# An antibody Fv against Immunity protein 50

The binder covers a surface of Immunity protein 50, from Sphingobacteriaceae, made mostly of strands and their connecting loops. A run of lysines lies there among acidic and hydrophobic side chains.

Target sequence: MENMTIISLDDISADYLRLNIESDNKPSGAIDFISEKINFNIIGPSFFKGMVPIRNIDLEFKDGKLIFIFDSKKKLSFDCSLEGFEKVSTHIKAYGNPSNK

Starting Fv: VH: EVQLVESGGGLVQPGGSLRLSCAASGFTDTSYVDNWVRQAPGKGLEWVGEIRRTSSSETTHYAESVKGRFTISRDDSKNSLYLQMNSLKTEDTAVYYCARFTFRELPDGRYVPNLGPWGQGTTVTVSS VL: DIVMTQTPLSLSVTPGQPASISCKSSQSLVDIFGKDDLNWVLQKPGQSPQRLIYEASNRDSGVPDRFSGSGSGTDFTLKISRVEAEDVGVYYCMQDLDTLTFGQGTKLEIK

Backbone model:
Amino acid sequence: MENMTIISLDDISADYLRLNIESDNKPSGAIDFISEKINFNIIGPSFFKGMVPIRNIDLEFKDGKLIFIFDSKKKLSFDCSLEGFEKVSTHIKAYGNPSNK
Amino acid sequence: EVQLVESGGGLVQPGGSLRLSCAASGFTDTSYVDNWVRQAPGKGLEWVGEIRRTSSSETTHYAESVKGRFTISRDDSKNSLYLQMNSLKTEDTAVYYCARFTFRELPDGRYVPNLGPWGQGTTVTVSS
Amino acid sequence: DIVMTQTPLSLSVTPGQPASISCKSSQSLVDIFGKDDLNWVLQKPGQSPQRLIYEASNRDSGVPDRFSGSGSGTDFTLKISRVEAEDVGVYYCMQDLDTLTFGQGTKLEIK
């Protein structure tokens, strides 16, 4: 059983936030918020890579998890601190569609 | 045990209006996608529309054949889904089903759609 | 809209014989997780539809193992290894990648 955890967040630039991912205490990829787009590069056989506009994603924070909700009726969760969620939310407010919180 | 029950079908004249209900029970999920699907007599299944629900958002989408005439809504206090049908046409004659996708979490953090039992359907007849 | 095309539209099978149904989509059904968002749904006479297969090849709970799904991208197949009398009804492929759309249905009858 593998939990995915956002272990750190890097403010690369004003429009670029990187979320570093671990699973079983091993580096397992990153999620990059770059202006109005999100790039997923998650390492693992059933995980995914791809770029998705922020307007196509809903976010939730629940029970210590950041949850990405996609138009394709799919969700993806990561263990995440409240501080991490607040940084992600700040980026989305600055560069995303206001209706996609 | 999860259950969906449709009601509100009946006979209506072209140009008329009708409101269908779908009562949900036994569900514990806070996010889901509810769908209306119809089946005209002797025909196949046709998607009508959806309402996507999360704890923070609610969006709807409609088939082109009903866009502008049909509206999907919810009443959380009654755990019910509604289909408001206006400007009805004879081609809207069908059995109407509701169906709910919920989410099942996998160990790797992915969620997959879980489609439970459909409702029994409610019949709408649009005739002069 | 994603168009789903089934063949054949009607199938008459002697009990105990195999059956096969094809479904083609107008565009790839591969989702962000690399899974094919293709379902098979059965509507038995006088009943509401029920899902048999999700993600192209996974059986829902309680579905007999004589039902199997295969394919990827745009081409999918449902197979019944040995048809039983209770398998009669209309089979639909259904995509859930973007909204929902159904194939035309394949009516399975017993000879």

Structures and outcomes alike are computed: a prediction, not an assay, settles each comparison. Binder residues are marked heavy or light and numbered sequentially along each chain; unmarked residues are the target's. Each round modifies the incumbent, the best design so far.

## Round 1: heavy F101Q

Heavy F101Q is predicted to make the Fv a much tighter binder, and this variant becomes the incumbent. The CDR-H3 phenylalanine rests against K73, which the glutamine only grazes. Heavy R52 now meets K73 and heavy E105 hydrogen-bonds to S77, although light E55 loses its salt bridge to K74. A smaller, polar side chain may let its neighbours settle better around the lysines.

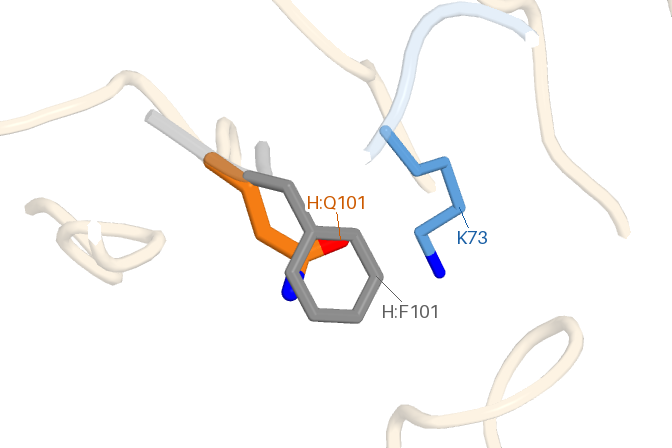
Heavy F101Q beside K73, with the old side chain gray, the new one orange and the target's residues blue. Each close-up shows one of several predicted models, with close polar atoms joined by dashes; the text counts only contacts that most of the models share.

## Round 2: heavy V33D + heavy T54F + light D31Q

This variant is predicted to bind far less strongly than the incumbent. Beforehand, heavy V33 touches K73, heavy T54 hydrogen-bonds to D58, and light D31 pairs with K74. The variant cannot be placed reliably. Removing those polar partners is a plausible cause, but no replacement is isolated.

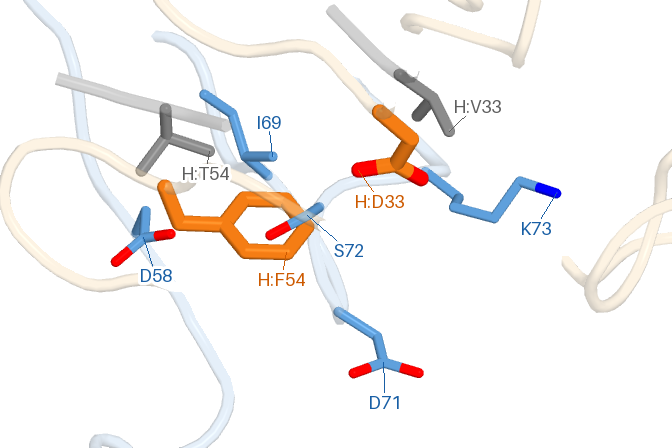
Heavy T54F and heavy V33D laid onto the incumbent's pose, with D58, I69, D71, S72 and K73.

## Round 3: heavy D108N

For heavy D108N, predicted binding holds about level, and the incumbent stays. The CDR-H3 aspartate touches P45 and hydrogen-bonds to S46, whereas the asparagine lies against M1. Heavy P107 gains a backbone hydrogen bond with N3 and heavy Y111 reaches L76, so gains and losses may cancel.

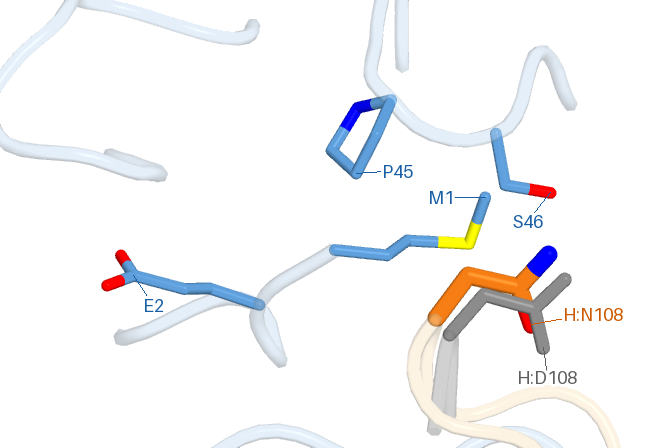
Heavy D108N with M1, E2, P45 and S46.

## Round 4: heavy Y32N + heavy S56H + heavy D108N

In the prediction, this variant looks like a better binder than the incumbent, and all three replacements carry forward. Heavy H56, in CDR-H2, trades the serine's hydrogen bond to D58 for contact with R55. Heavy N32 brushes S72, where the tyrosine had no steady partner. Heavy N108 meets E2 and P45 and keeps the backbone bond to S46. Heavy S31 also switches its hydrogen bond from K75 to D58. Since heavy D108N alone is neutral, the gain probably needs at least one of the other replacements.

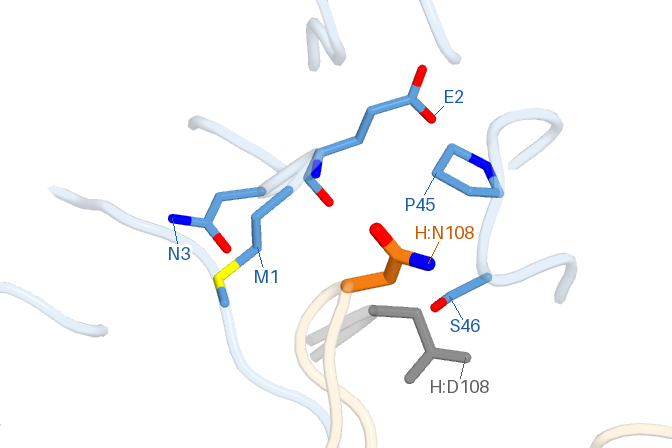
Heavy D108N with M1, E2, N3, P45 and S46.

## Round 5: heavy H56D

With heavy H56D, the modelled hold on the target loosens sharply. The histidine lies against R55, and although aspartate might seem a natural partner for arginine, no dependable pose emerges. The ring's packing may matter more than charge pairing, or nearby D58 may repel the acid.

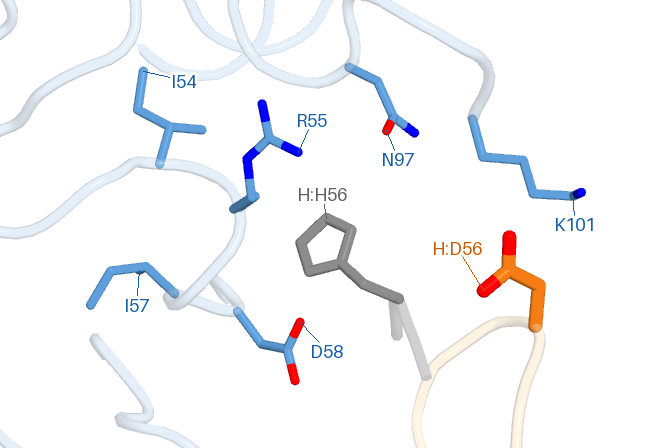
Heavy H56D laid onto the incumbent's pose, near I54, R55, I57 and D58.

## Round 6: heavy R52H + heavy P113E + light T99D

These replacements are expected to make a looser binder than the incumbent. Histidine at heavy 52 still touches K73 but lacks the arginine's salt bridge to D71. Light 99 loses its backbone hydrogen bond to K73, and heavy 113 remains in only marginal contact. A new salt bridge from heavy E50 to K73 apparently does not compensate.

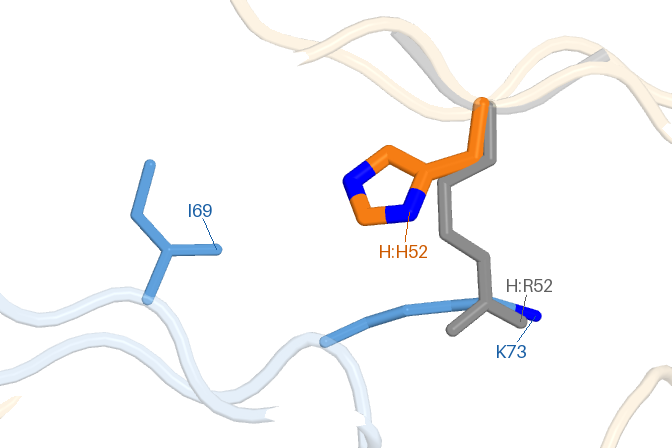
Heavy R52H with I69 and K73, the old binder laid onto the new pose.

## Round 7: heavy S31N + heavy T54Y + light I32E

It seems from the prediction that this variant binds much less strongly than the incumbent. The pose shifts: heavy 31 bonds to E60 instead of D58, heavy 54 moves from D71 to D58 and I69, and heavy R52 loses its salt bridge to D71. Light E32 gains a hydrogen bond to S72 but puts a charge against F48 and F70, which probably suit isoleucine better. Any of these changes could contribute.

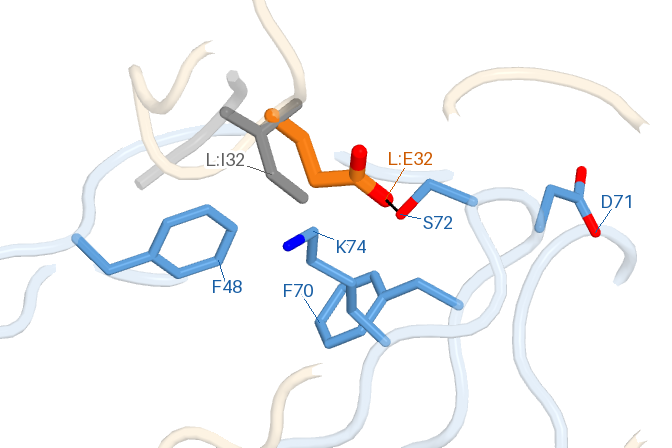
Light I32E with F48, F70, D71, S72 and K74.

## Round 8: heavy R52W

For heavy R52W, predicted binding worsens greatly. The CDR-H2 arginine lies along D71 and K73 and pairs with the aspartate's charge. The variant has no trustworthy pose, but tryptophan, like histidine in round 6, is a poor substitute in that salt bridge.

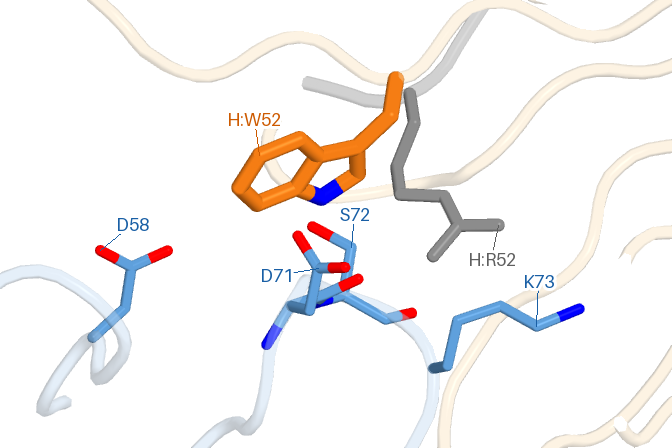
Heavy R52W laid onto the incumbent's pose, with D58, D71, S72 and K73.

## Round 9: heavy G109M + light D31Y + light F33I

As modelled, this variant looks like a far worse binder than the incumbent. Heavy G109 bonds backbone to backbone with S77, light D31 pairs with K74, and light F33 nestles among F48, F70, K74 and L76. The variant's placement is uncertain, and the effects of added bulk, lost charge and a lost ring cannot be separated.

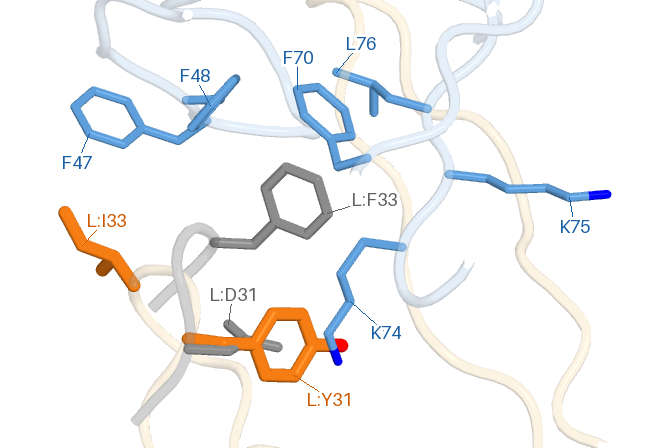
Light F33I and light D31Y laid onto the incumbent's pose, near F48, F70, K74 and L76.

## Round 10: light F33L

With light F33L, the computed grip on the target slackens greatly. The leucine in CDR-L1 keeps F48 and F70 and reaches V52, but leaves K74 and L76. The pose shifts, and heavy-chain contacts with D58, D71 and K73 drop away. Hydrophobicity alone seems insufficient; the broad, flat ring probably spans this patch better.

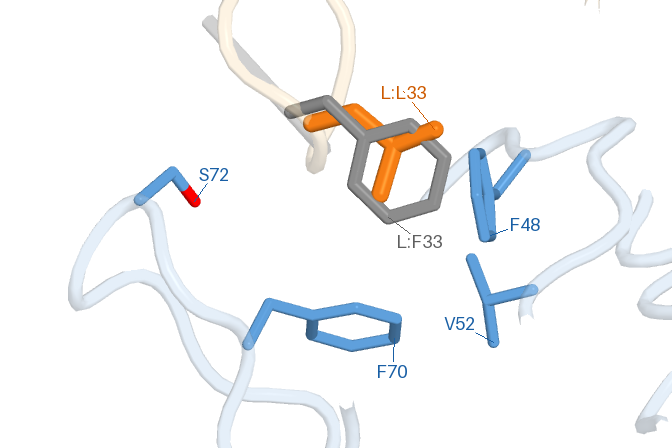
Light F33L with F48, V52, F70 and S72, the old binder laid onto the new pose.

## Round 11: heavy H56S + heavy Q101H + heavy R104E

This combination is predicted to make a looser binder than the incumbent. Heavy 56 leaves R55 and merely skims N97, while heavy 101 gives up the hydrogen bond that the incumbent's glutamine makes to the S72 backbone. Heavy 104 has no steady contact either way. The first two losses could explain the result, though an indirect effect of the charge reversal remains possible.

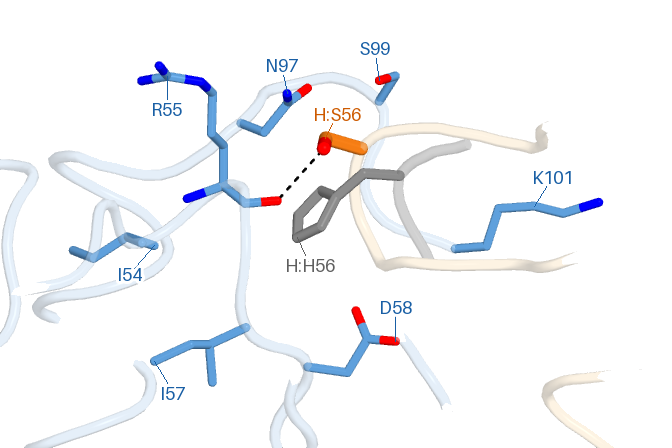
Heavy H56S near I54, R55, D58 and N97.

## Round 12: heavy G109R

The heavy G109R variant is expected to bind far less strongly than the incumbent. Glycine brings the CDR-H3 backbone against that of S77, whereas arginine yields no convincing pose. A side chain may crowd this approach or disfavor the loop's shape.

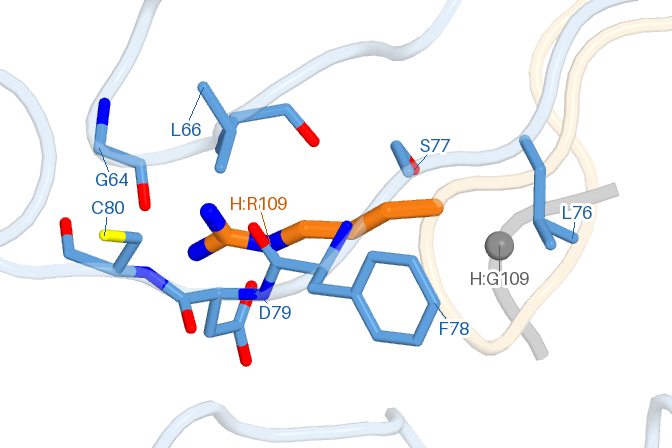
Heavy G109R laid onto the incumbent's pose, near L76, S77, F78 and D79.

## Round 13: heavy F103W

For heavy F103W, computed binding falls steeply. The CDR-H3 phenylalanine lies across K73, K74 and K75, whose long carbon chains can accommodate a ring. The variant's pose is unresolved, but tryptophan may simply be too large.

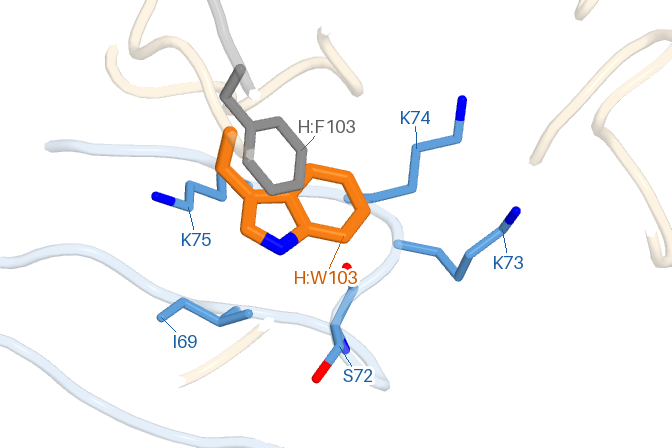
Heavy F103W laid onto the incumbent's pose, with I69, S72, K73, K74 and K75.

## Round 14: heavy F103Y + light F33E + light T99I

This variant looks, by prediction, like a much worse binder than the incumbent. It adds a hydroxyl to the ring on the lysines, puts an acid at the F48 and F70 patch, and alters the residue whose backbone bonds to K73. No reliable pose shows which matters, although round 10 makes the loss of light F33 a suspect.

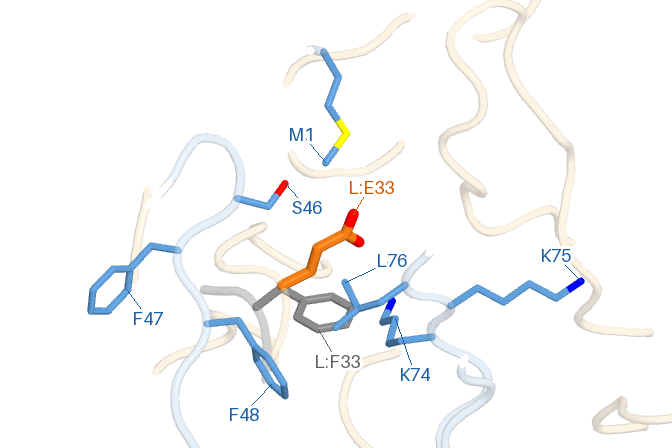
Light F33E near F47, F48, K74 and L76.

## Round 15: heavy G109P

With heavy G109P, the predicted hold loosens greatly. Proline retains the backbone bond to S77 and adds contact with M4 and F78. However, heavy N108 loses E2 and its bond to S46, and heavy H56 leaves R55. Together with round 12, this suggests that glycine's small size or flexibility matters beyond the hydrogen bond itself.

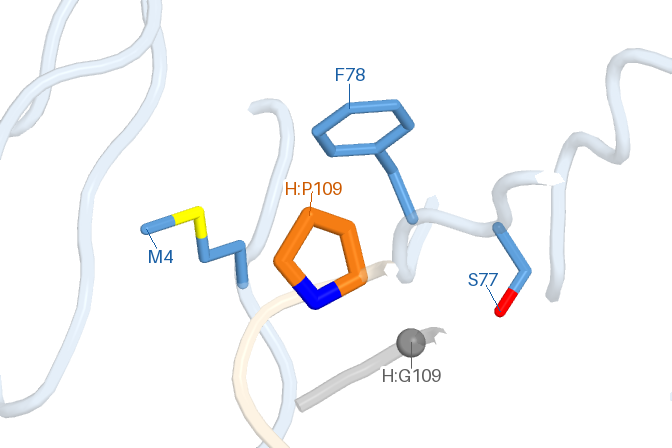
Heavy G109P with M4, S77 and F78.

## Round 16: heavy Y111L

Heavy Y111L is expected to make a far looser binder than the incumbent. The CDR-H3 tyrosine covers K75, L76 and S77. The variant cannot be positioned with confidence; leucine may lack the flat surface needed along this strand.

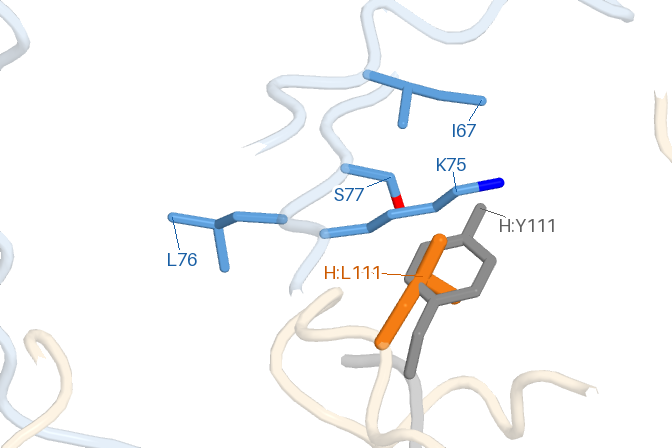
Heavy Y111L with I67, K75, L76 and S77.

## Round 17: heavy R53K + heavy Y111F + light D37A

This variant seems, as computed, to bind much less strongly than the incumbent. Beforehand, the heavy R53 backbone bonds to S72, heavy Y111 lies along the strand, and light D37 pairs with K74. No dependable pose results. Losing the salt bridge is a plausible cause, but the two conservative replacements cannot be excluded.

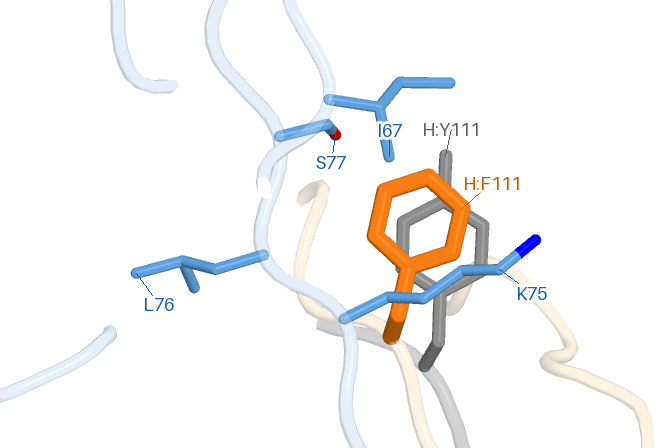
Heavy Y111F laid onto the incumbent's pose, with I67, K75, L76 and S77.

## Heavy Y32N + heavy S56H + heavy F101Q + heavy D108N

The best design overall is the one from round 4. It is predicted to bind far better than the start, with moderate confidence in its modelled interface.

Final Fv: VH: EVQLVESGGGLVQPGGSLRLSCAASGFTDTSNVDNWVRQAPGKGLEWVGEIRRTSHSETTHYAESVKGRFTISRDDSKNSLYLQMNSLKTEDTAVYYCARQTFRELPNGRYVPNLGPWGQGTTVTVSS VL: DIVMTQTPLSLSVTPGQPASISCKSSQSLVDIFGKDDLNWVLQKPGQSPQRLIYEASNRDSGVPDRFSGSGSGTDFTLKISRVEAEDVGVYYCMQDLDTLTFGQGTKLEIK

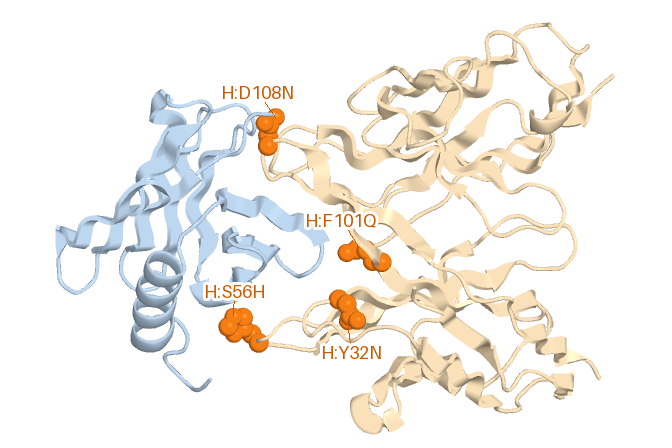
The whole final complex, with the target pale blue, the binder pale orange and side chains that differ from the start as orange spheres.

## What the target wants

The predictions favor a binder that surrounds the stretch from D71 to S77. Aromatic rings supply the packing: heavy F103 across the lysines, heavy Y111 along the strand, and light F33, beside light I32, on F48 and F70. Heavy G109 allows a close backbone approach to S77.

They also favor heavy R52 opposite D71, glutamine over phenylalanine at heavy 101, and histidine at heavy 56 against R55. Light D31 and light D37 pair with K74, although both are tested only in combined replacements.

The changes to avoid, by these predictions, are leucine in place of the rings at light 33 and heavy 111, tryptophan at heavy 52 or 103, aspartate at heavy 56, and bulky or rigid residues at heavy 109.